# Residue replacements in a nanobody against a bacterial dehydratase

The target is a bacterial 3-hydroxyacyl-ACP dehydratase.

Target sequence: MRLTNGLFIIESIQDTEGGFEAVLRTNPEHPIYKAHFPGSPITPGVCIIQAAGELLEKILNRKLYLKTVKNVKFLSVIIPEEGKKIRYSFSNIAEDENGVKTQVVVSDDSTVYAKISLIFSNERL

Starting nanobody (VHH), numbered sequentially along the chain: QVQLVETGGGSVQAGDSLTLSCAASERISESYVIGWYRQVPGKEREPVAALSSYGGRTNYADSVEGRFTISRDNAKNTMYLRMSSLKPEDTAVYYCAAKYLRKGSELRTYWGQGTQVTVSS

The predicted pose of the binder on its target:
């Protein structure tokens, strides 16, 4: 599923010394928040992971297929708010025979929302 | 290993133009980001311009936007920095950089040795 179709809006993608950083704007009007959860919108963890994959595909300009969620820690909930921005910081990007791996930190200036380690295949699984 | 070699530096007068070139030992089309950085003695190296594989987007430091242009020529395996309307504050050592993801290793930035640009009043 393509989550850039309204859950998050890409504001920027910047090169960093250790990798890349994407700044995204949250969308409190996204229909998913009516279901997750009524009166208490919370961004689903699977959407946080899917957005990381979609961003890495854009950054590396290749189709990637999630192979392994090696580690994931959801440290704080992402509550969508008008004008709210979050950062996806990609580091330790490497490629070997098992695929493309990366570590991802999802945060803003005051809060770390998630720390995720992912492995992607370049080929459909 | 990836080698990058800058050329085209020199001494010029304020208002002049210069074009820096950076030749790469690996295919420049396979890099994920190419860029130029500069360093004044006693200060940290600062970004000047970048061209990313994401949408072919360019990013420039505020101090050079509208005056400098980054580009690449994949056939010649070379990236460029065209500098116009040069100012004394542009005086620095300029480094080219390219970011590659090579199988068996991490994504890594490779650097050139630098070329001096001096702009006199």
């Amino acid at each position: 599923m393509r989550l850039t179709n309204g859950l998050f809006i890409i504001e920027s993608i910047q090169d960093t010394e250790g990798g890349f950083e994407a700044v995204l704007r949250t969308n409190p009007e996204h229909p998913i928040y009516k279901a997750h959860f009524p009166g208490s919108p919370i961004t689903p963890g699977v959407c946080i992971i899917q957005a990381a994959g979609e961003l890495l595909e854009k950054i590396l300009n290749r189709k990637l297929y999630l192979k392994t969620v090696k580690n994931v820690k959801f440290l704080s909930v992402i509550i969508p708010e008008e004008g709210k921005k979050i950062r996806y910081s990609f580091s330790n990007i490497a490629e070997d025979e098992n695929g493309v791996k990366t570590q991802v930190v999802v945060s803003d200036d005051s809060t770390v929302y998630a720390k995720i380690s992912l492995i992607f295949s370049n080929e459909r699984l | 290993q990836v080698q990058l070699v800058e050329t085209g530096g020199g001494s010029v007068q304020a208002g002049d133009s210069l074009t820096l070139s950076c030749a790469a030992s690996e295919r420049i089309s396979e890099s994920y980001v190419i860029g130029w950085y500069r360093q004044v003695p006693g200060k940290e190296r600062e970004p000047v311009a970048a061209l990313s594989s994401y949408g072919g987007r360019t990013n420039y430091a505020d101090s050079v936007e509208g005056r400098f242009t980054i580009s690449r020529d994949n056939a010649k395996n070379t990236m460029y920095l065209r500098m116009s309307s040069l100012k004394p504050e542009d005086t620095a050592v300029y480094y080219c950089a390219a970011k590659y993801l090579r199988k068996g290793s991490e994504l890594r930035t490779y650097w050139g040795q630098g070329t001096q640009v001096t702009v006199s009043s």

All structures and binding effects described here are computed rather than measured.

## Round 1: E to D at position 106

The binder's E106, in CDR3, rests against A94 in a target loop. Replacing it with D keeps the charge and shortens the side chain.

Predicted binding is about equal to that of the parent sequence, the best design so far, which is retained. D106 only grazes the target's I93 and A94, so the packing of the longer side chain probably contributes little.

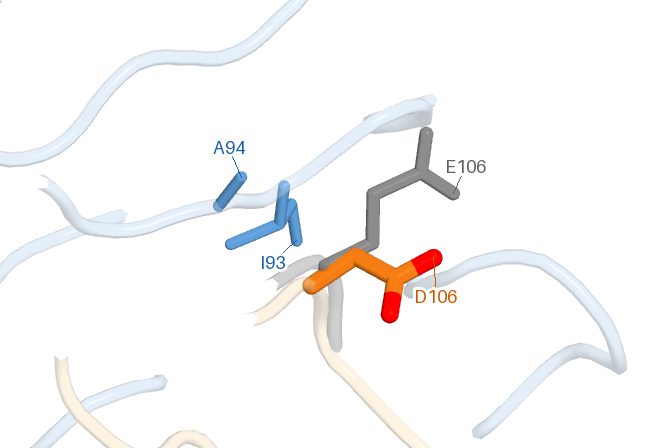
E to D at position 106 beside the target's I93 and A94, with the old side chain in gray, the new one in orange and target residues in blue. Here and below, any dashes link polar atoms that lie close in one sampled model; the discussion ignores those that don't recur across predictions.

## Round 2: K to D at position 99

K99, in the binder's CDR3, forms a salt bridge with the target's D15 and a hydrogen bond to the backbone of T16. D reverses its charge.

Predicted binding suffers greatly, and the replacement is dropped. The variant cannot be placed on the target with confidence. A short carboxylate would likely forfeit both interactions and repel D15.

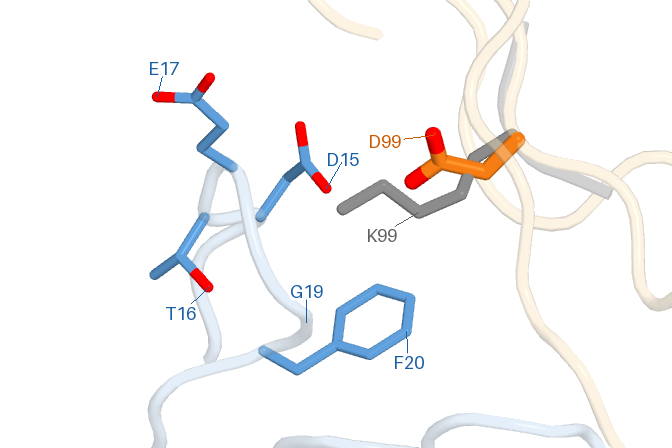
K to D at position 99, laid onto the parent's pose near the target's D15, T16 and F20.

## Round 3: Y to Q at position 32 and E to P at position 106

In CDR1, the binder's Y32 lies against the target's helical L60 and hydrogen-bonds to R62. It becomes Q, while E106, next to the target's A94, becomes P.

Computed binding goes up, and this variant becomes the parent sequence. Q32 gives up the bond to R62 but packs against both F20 and L60. P106 only brushes the target's I93 and A94, and the binder's S105 loses its backbone hydrogen bond with E95. The slimmer Q may fit better between the hydrophobic residues, or proline may steady CDR3; neither replacement is tested alone.

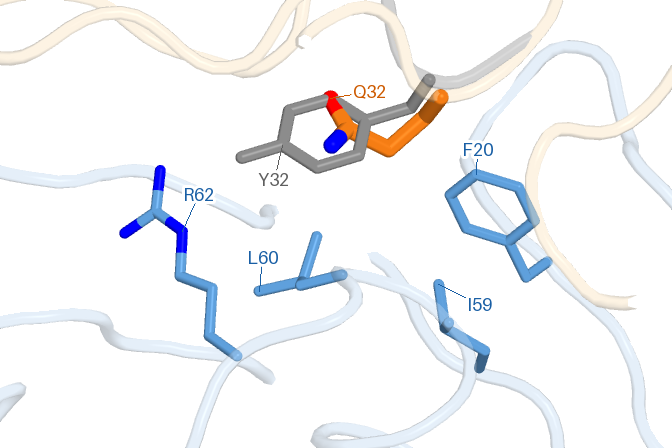
Y to Q at position 32, with the target's F20, I59, L60 and R62.

## Round 4: L to Y at position 101

The binder's L101, in CDR3, nestles among the target's L60, I93, A94 and E95. Y puts a larger aromatic side chain in its place.

The replacement seems highly unfavorable to predicted binding, and L stays. No reliable bound arrangement emerges. The site plausibly fits a branched aliphatic group but cannot accommodate a rigid ring and its hydroxyl.

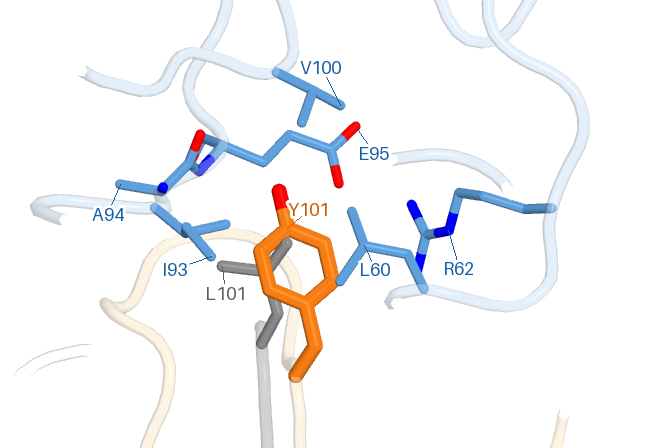
L to Y at position 101, among the target's L60, I93, A94, E95 and V100.

## Round 5: Y to W at position 54 and K to R at position 103

The binder's Y54, in CDR2, contacts I13 on a target strand and K58 on a helix. Its K103, in CDR3, lies against the target's E95 and D96. They become W and R, respectively.

The model suggests that the pair leaves affinity higher than before, and both pass into the parent sequence. W54 packs against the target's I13, Q14, F20 and I59 and hydrogen-bonds to the backbone of I13, while R103 touches only E95. Elsewhere, the binder's K99 gains a hydrogen bond to the backbone of G19, and V33 loses contact with F20. The broad indole is an attractive explanation, although this round alone cannot separate the replacements.

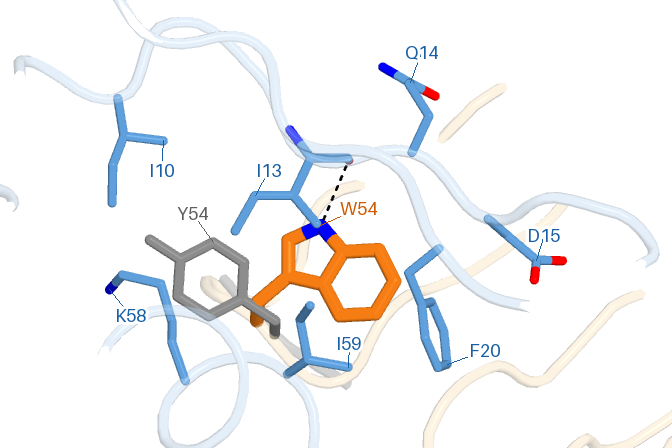
Y to W at position 54, with the target's I13, Q14, F20, K58 and I59.

## Round 6: W to Y at position 54

The binder's W54, which spans the target's I13, Q14, F20 and I59 and bonds to the I13 backbone, returns to Y. R103 remains.

Binding is predicted to be weaker than that of the parent sequence, so W is kept. Y54 touches the target's I10, I13 and K58 without the backbone bond, and the binder's V33 regains F20. This reversal isolates a benefit of W, probably because the indole combines a wide nonpolar face with a well-placed NH donor.

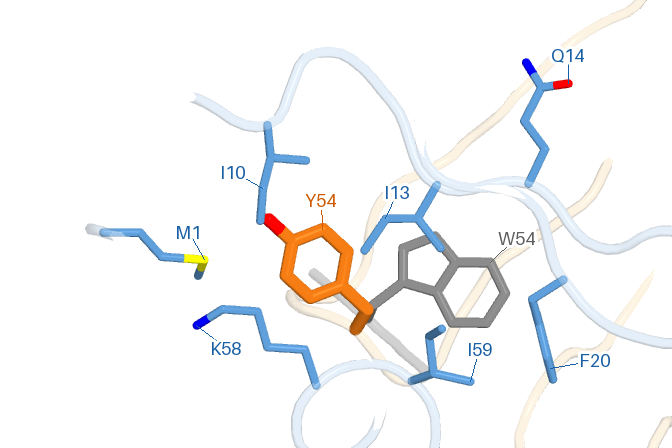
W to Y at position 54, near the target's I10, I13, F20, K58 and I59.

## Round 7: K to L at position 99

The binder's K99 now packs against the target's D15 and F20, pairs with the charge of D15, and bonds to the backbones of T16 and G19. L offers a purely nonpolar side chain.

Modelled binding suffers severely, and the parent sequence stands. The variant has no dependable pose. Since neutral L and acidic D both fare badly, the likely common cause is loss of the lysine's amino group and the polar network around it.

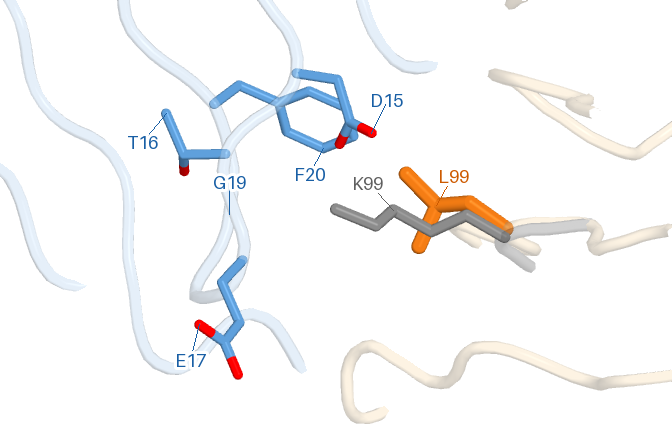
K to L at position 99, laid onto the parent's pose by the target's D15, T16, G19 and F20.

## Round 8: S to Y at position 105 and L to D at position 107

In the binder's CDR3, S105 skims the target's A94 and E95. L107 packs against F20 and I93 and shares a backbone hydrogen bond with I93. They become Y and D, respectively.

Predicted binding goes down sharply, and neither replacement is kept. The position of the binder becomes uncertain. Burying a carboxylate against F20 and I93 should be costly, but the bulk of Y105 could also contribute.

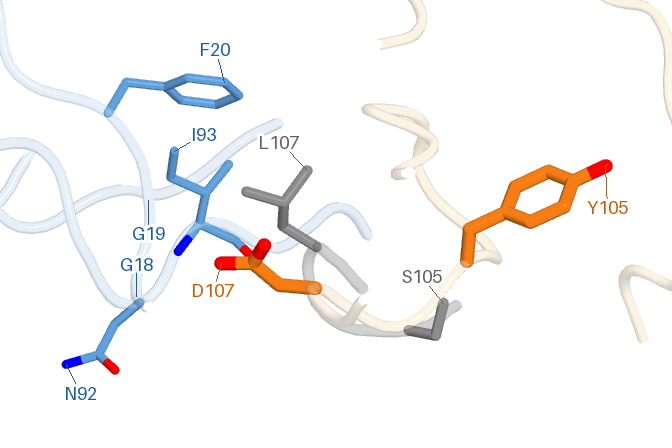
L to D at position 107 and S to Y at position 105, laid onto the parent's pose near the target's F20, N92 and I93.

## Round 9: S to V at position 53

The binder's S53, in CDR2, hydrogen-bonds to the backbone of the target's I59. V is branched and has no hydroxyl.

The replacement appears unfavorable to computed binding, so S remains. V53 rests against the target's N61, and the neighboring W54 loses both its bond to I13 and its contact with Q14. The binder's V33 again reaches F20. The small serine probably helps hold CDR2 where the indole fits best.

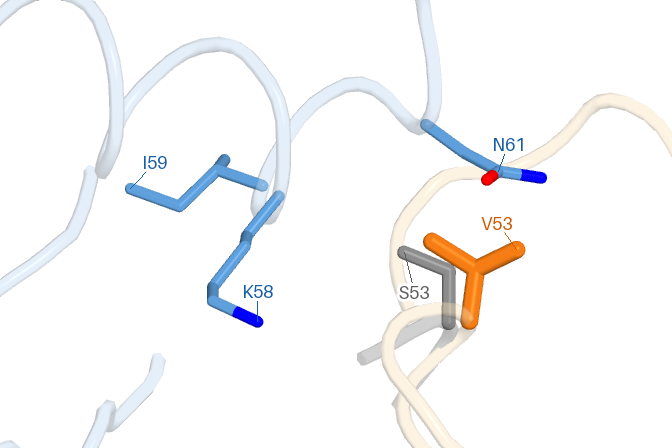
S to V at position 53, beside the target's K58, I59 and N61.

## Round 10: G to D at position 55

The binder's G55, in CDR2, has no persistent contact with the target. D adds a charged side chain and restricts the backbone.

The model puts affinity higher than before, and D55 joins the parent sequence. It makes no lasting target contact either, and the binder's K99 loses its bond to G19. The contacts do not explain the gain.

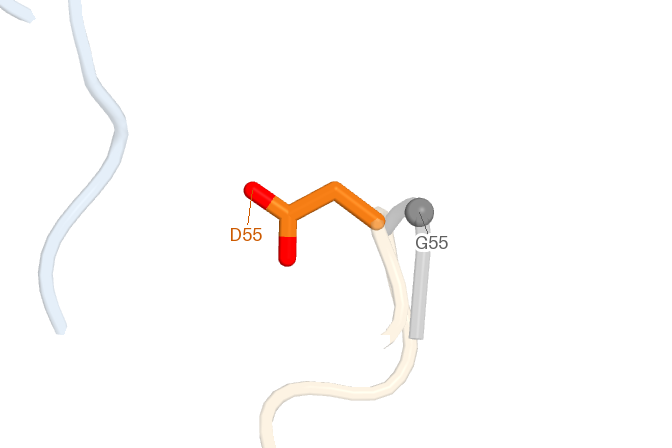
G to D at position 55, with no target residue close enough to be drawn.

## Round 11: S to Y at position 52 and W to F at position 54

The binder's S52, in CDR2, does not steadily touch the target. W54 covers the target's I13, Q14, D15, F20, K58 and I59 and bonds to the I13 backbone. They become Y and F, respectively.

Expected binding falls below that of the parent sequence, and the pair is set aside. Y52 packs against the target's Q14 and D15, hydrogen-bonding to Q14 and the D15 backbone. The binder's R57 and K99 gain bonds to the backbones of I13 and G19, respectively, and V33 touches F20. F54, however, keeps only packing with I13 and K58. In light of round 6, these gains may fail to repay the loss of the indole, though Y52 alone is untested.

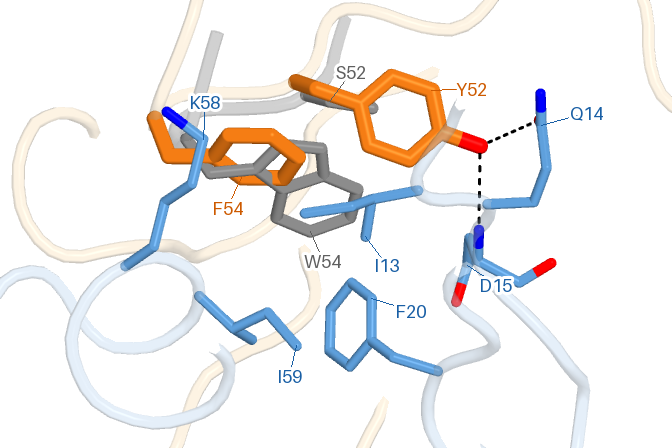
W to F at position 54 and S to Y at position 52, with the target's I13, Q14, D15, F20 and K58.

## Round 12: L to Y at position 101 and R to N at position 103

The binder's L101 sits among the target's L60, I93, A94, E95 and V100, while R103 leans on E95. They become Y and N, respectively.

Predicted binding suffers heavily, leaving the parent sequence unchanged. No convincing complex is obtained. Y101 alone has a similar effect in round 4, so it is probably sufficient to explain this result.

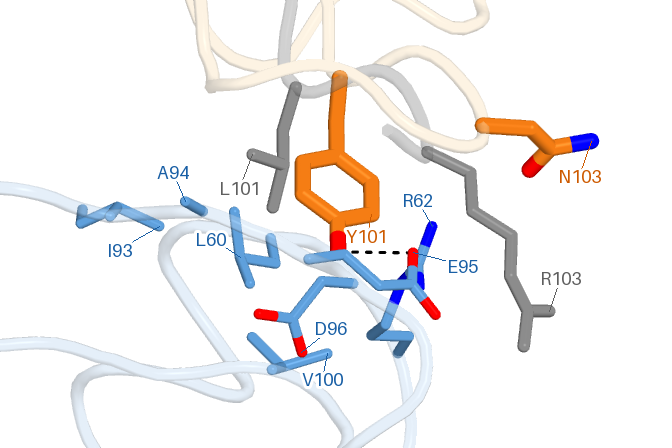
L to Y at position 101 and R to N at position 103, near the target's L60, I93, E95 and V100.

## Round 13: L to R at position 101 and G to A at position 104

The binder's L101, in the same largely nonpolar site, becomes R. G104, whose backbone hydrogen-bonds to that of the target's E95, becomes A.

Computed binding drops steeply, and both replacements are discarded. The model finds no trustworthy placement. Like Y, R may be too large and polar for the site, while the added methyl at 104 could disturb a loop shape that depends on glycine. Their shares cannot be separated.

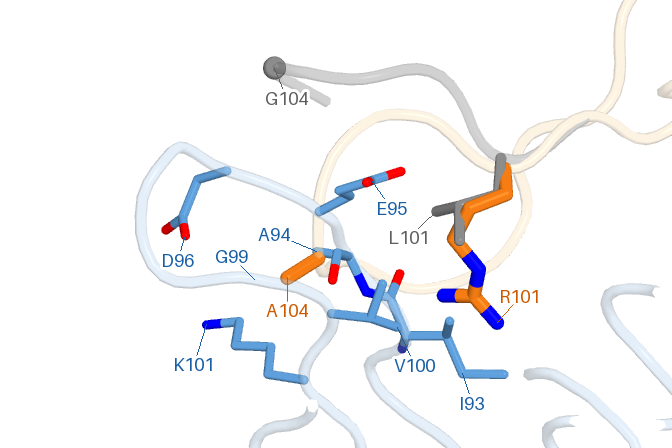
L to R at position 101 and G to A at position 104, laid onto the parent's pose near the target's I93, A94, E95 and V100.

## Round 14: R to K at position 103

The binder's R103, which contacts the target's E95, returns to K.

The replacement seems inconsequential for predicted binding, and R is retained. K103 lies along the target's E95, D96 and E97 and forms a salt bridge with E97. That bridge may be too exposed to water to add much. The result also supports W54 as the main source of the gain in round 5.

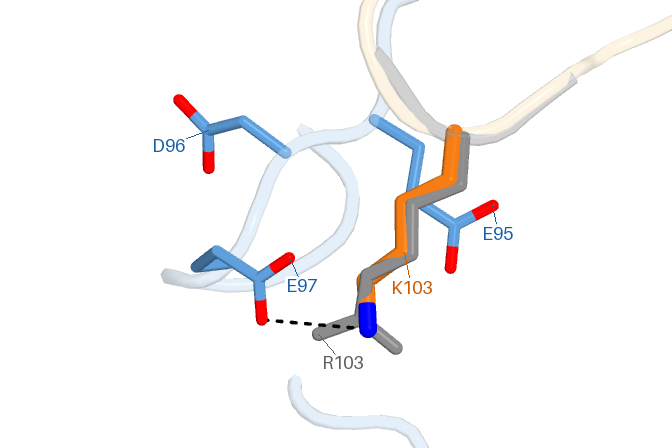
R to K at position 103, beside the target's E95, D96 and E97.

## Round 15: Q to M at position 32 and R to N at position 103

The binder's Q32 packs against the target's F20, I59 and L60, and R103 against E95. They become M and N, respectively.

The model leaves affinity about where it was, and the parent sequence is kept. M32 and N103 touch the same target residues as their predecessors. The backbone of the binder's L101 gains a hydrogen bond to R62, and S105 recovers its backbone bond with E95. Both replaced positions appear tolerant, although opposing effects could cancel.

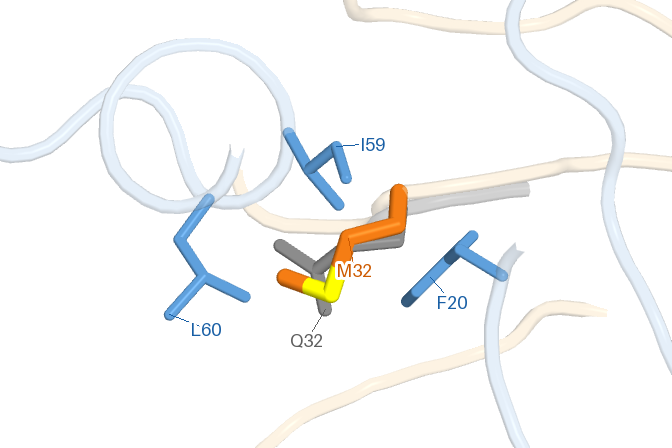
Q to M at position 32, with the target's F20, I59 and L60.

## The final design

The best design is the one reached in round 10. It carries Y to Q at position 32, Y to W at position 54, G to D at position 55, K to R at position 103 and E to P at position 106. Its predicted binding is far better than that of the starting nanobody, and its interface is modelled with confidence.

Final sequence: QVQLVETGGGSVQAGDSLTLSCAASERISESQVIGWYRQVPGKEREPVAALSSWDGRTNYADSVEGRFTISRDNAKNTMYLRMSSLKPEDTAVYYCAAKYLRRGSPLRTYWGQGTQVTVSS

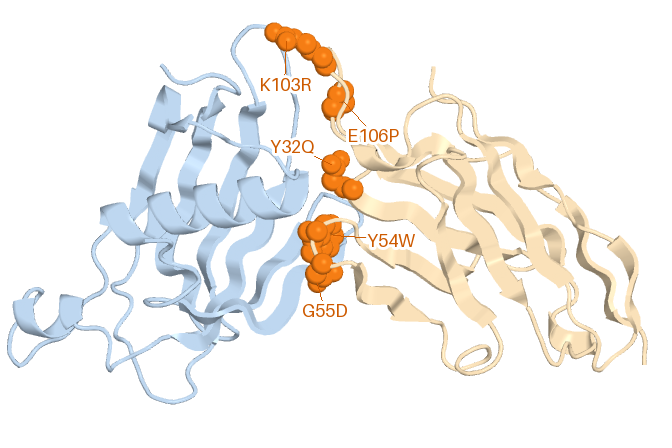
The whole final complex, with the target in pale blue, the binder in pale orange and side chains that differ from the start as orange spheres.

## What this target wants from a binder

The predictions favor nonpolar packing around the target's F20, I59, L60 and I93, secured by polar anchors. At binder position 54 they prefer W, which spans strand and helix and bonds to the I13 backbone, with a small hydrogen-bonding S beside it at 53. At 99 they favor K, paired with the target's D15 and the T16 backbone. At 101 they favor the compact, aliphatic L.

The binder's G104 and L107 make backbone bonds to the target's E95 and I93 and seem worth preserving, though each is changed only alongside another residue. At 32, a flexible, unbranched Q or M appears suitable. Position 103 is permissive, and 106 needs little target contact. D is favored over G at 55 for reasons that remain unclear.

The predictions argue against smaller rings at 54, V at 53, loss of the positive charge at 99, bulky polar side chains at 101 and, less certainly, an acid at 107. Additional hydrogen bonds or salt bridges do not by themselves ensure better predicted binding.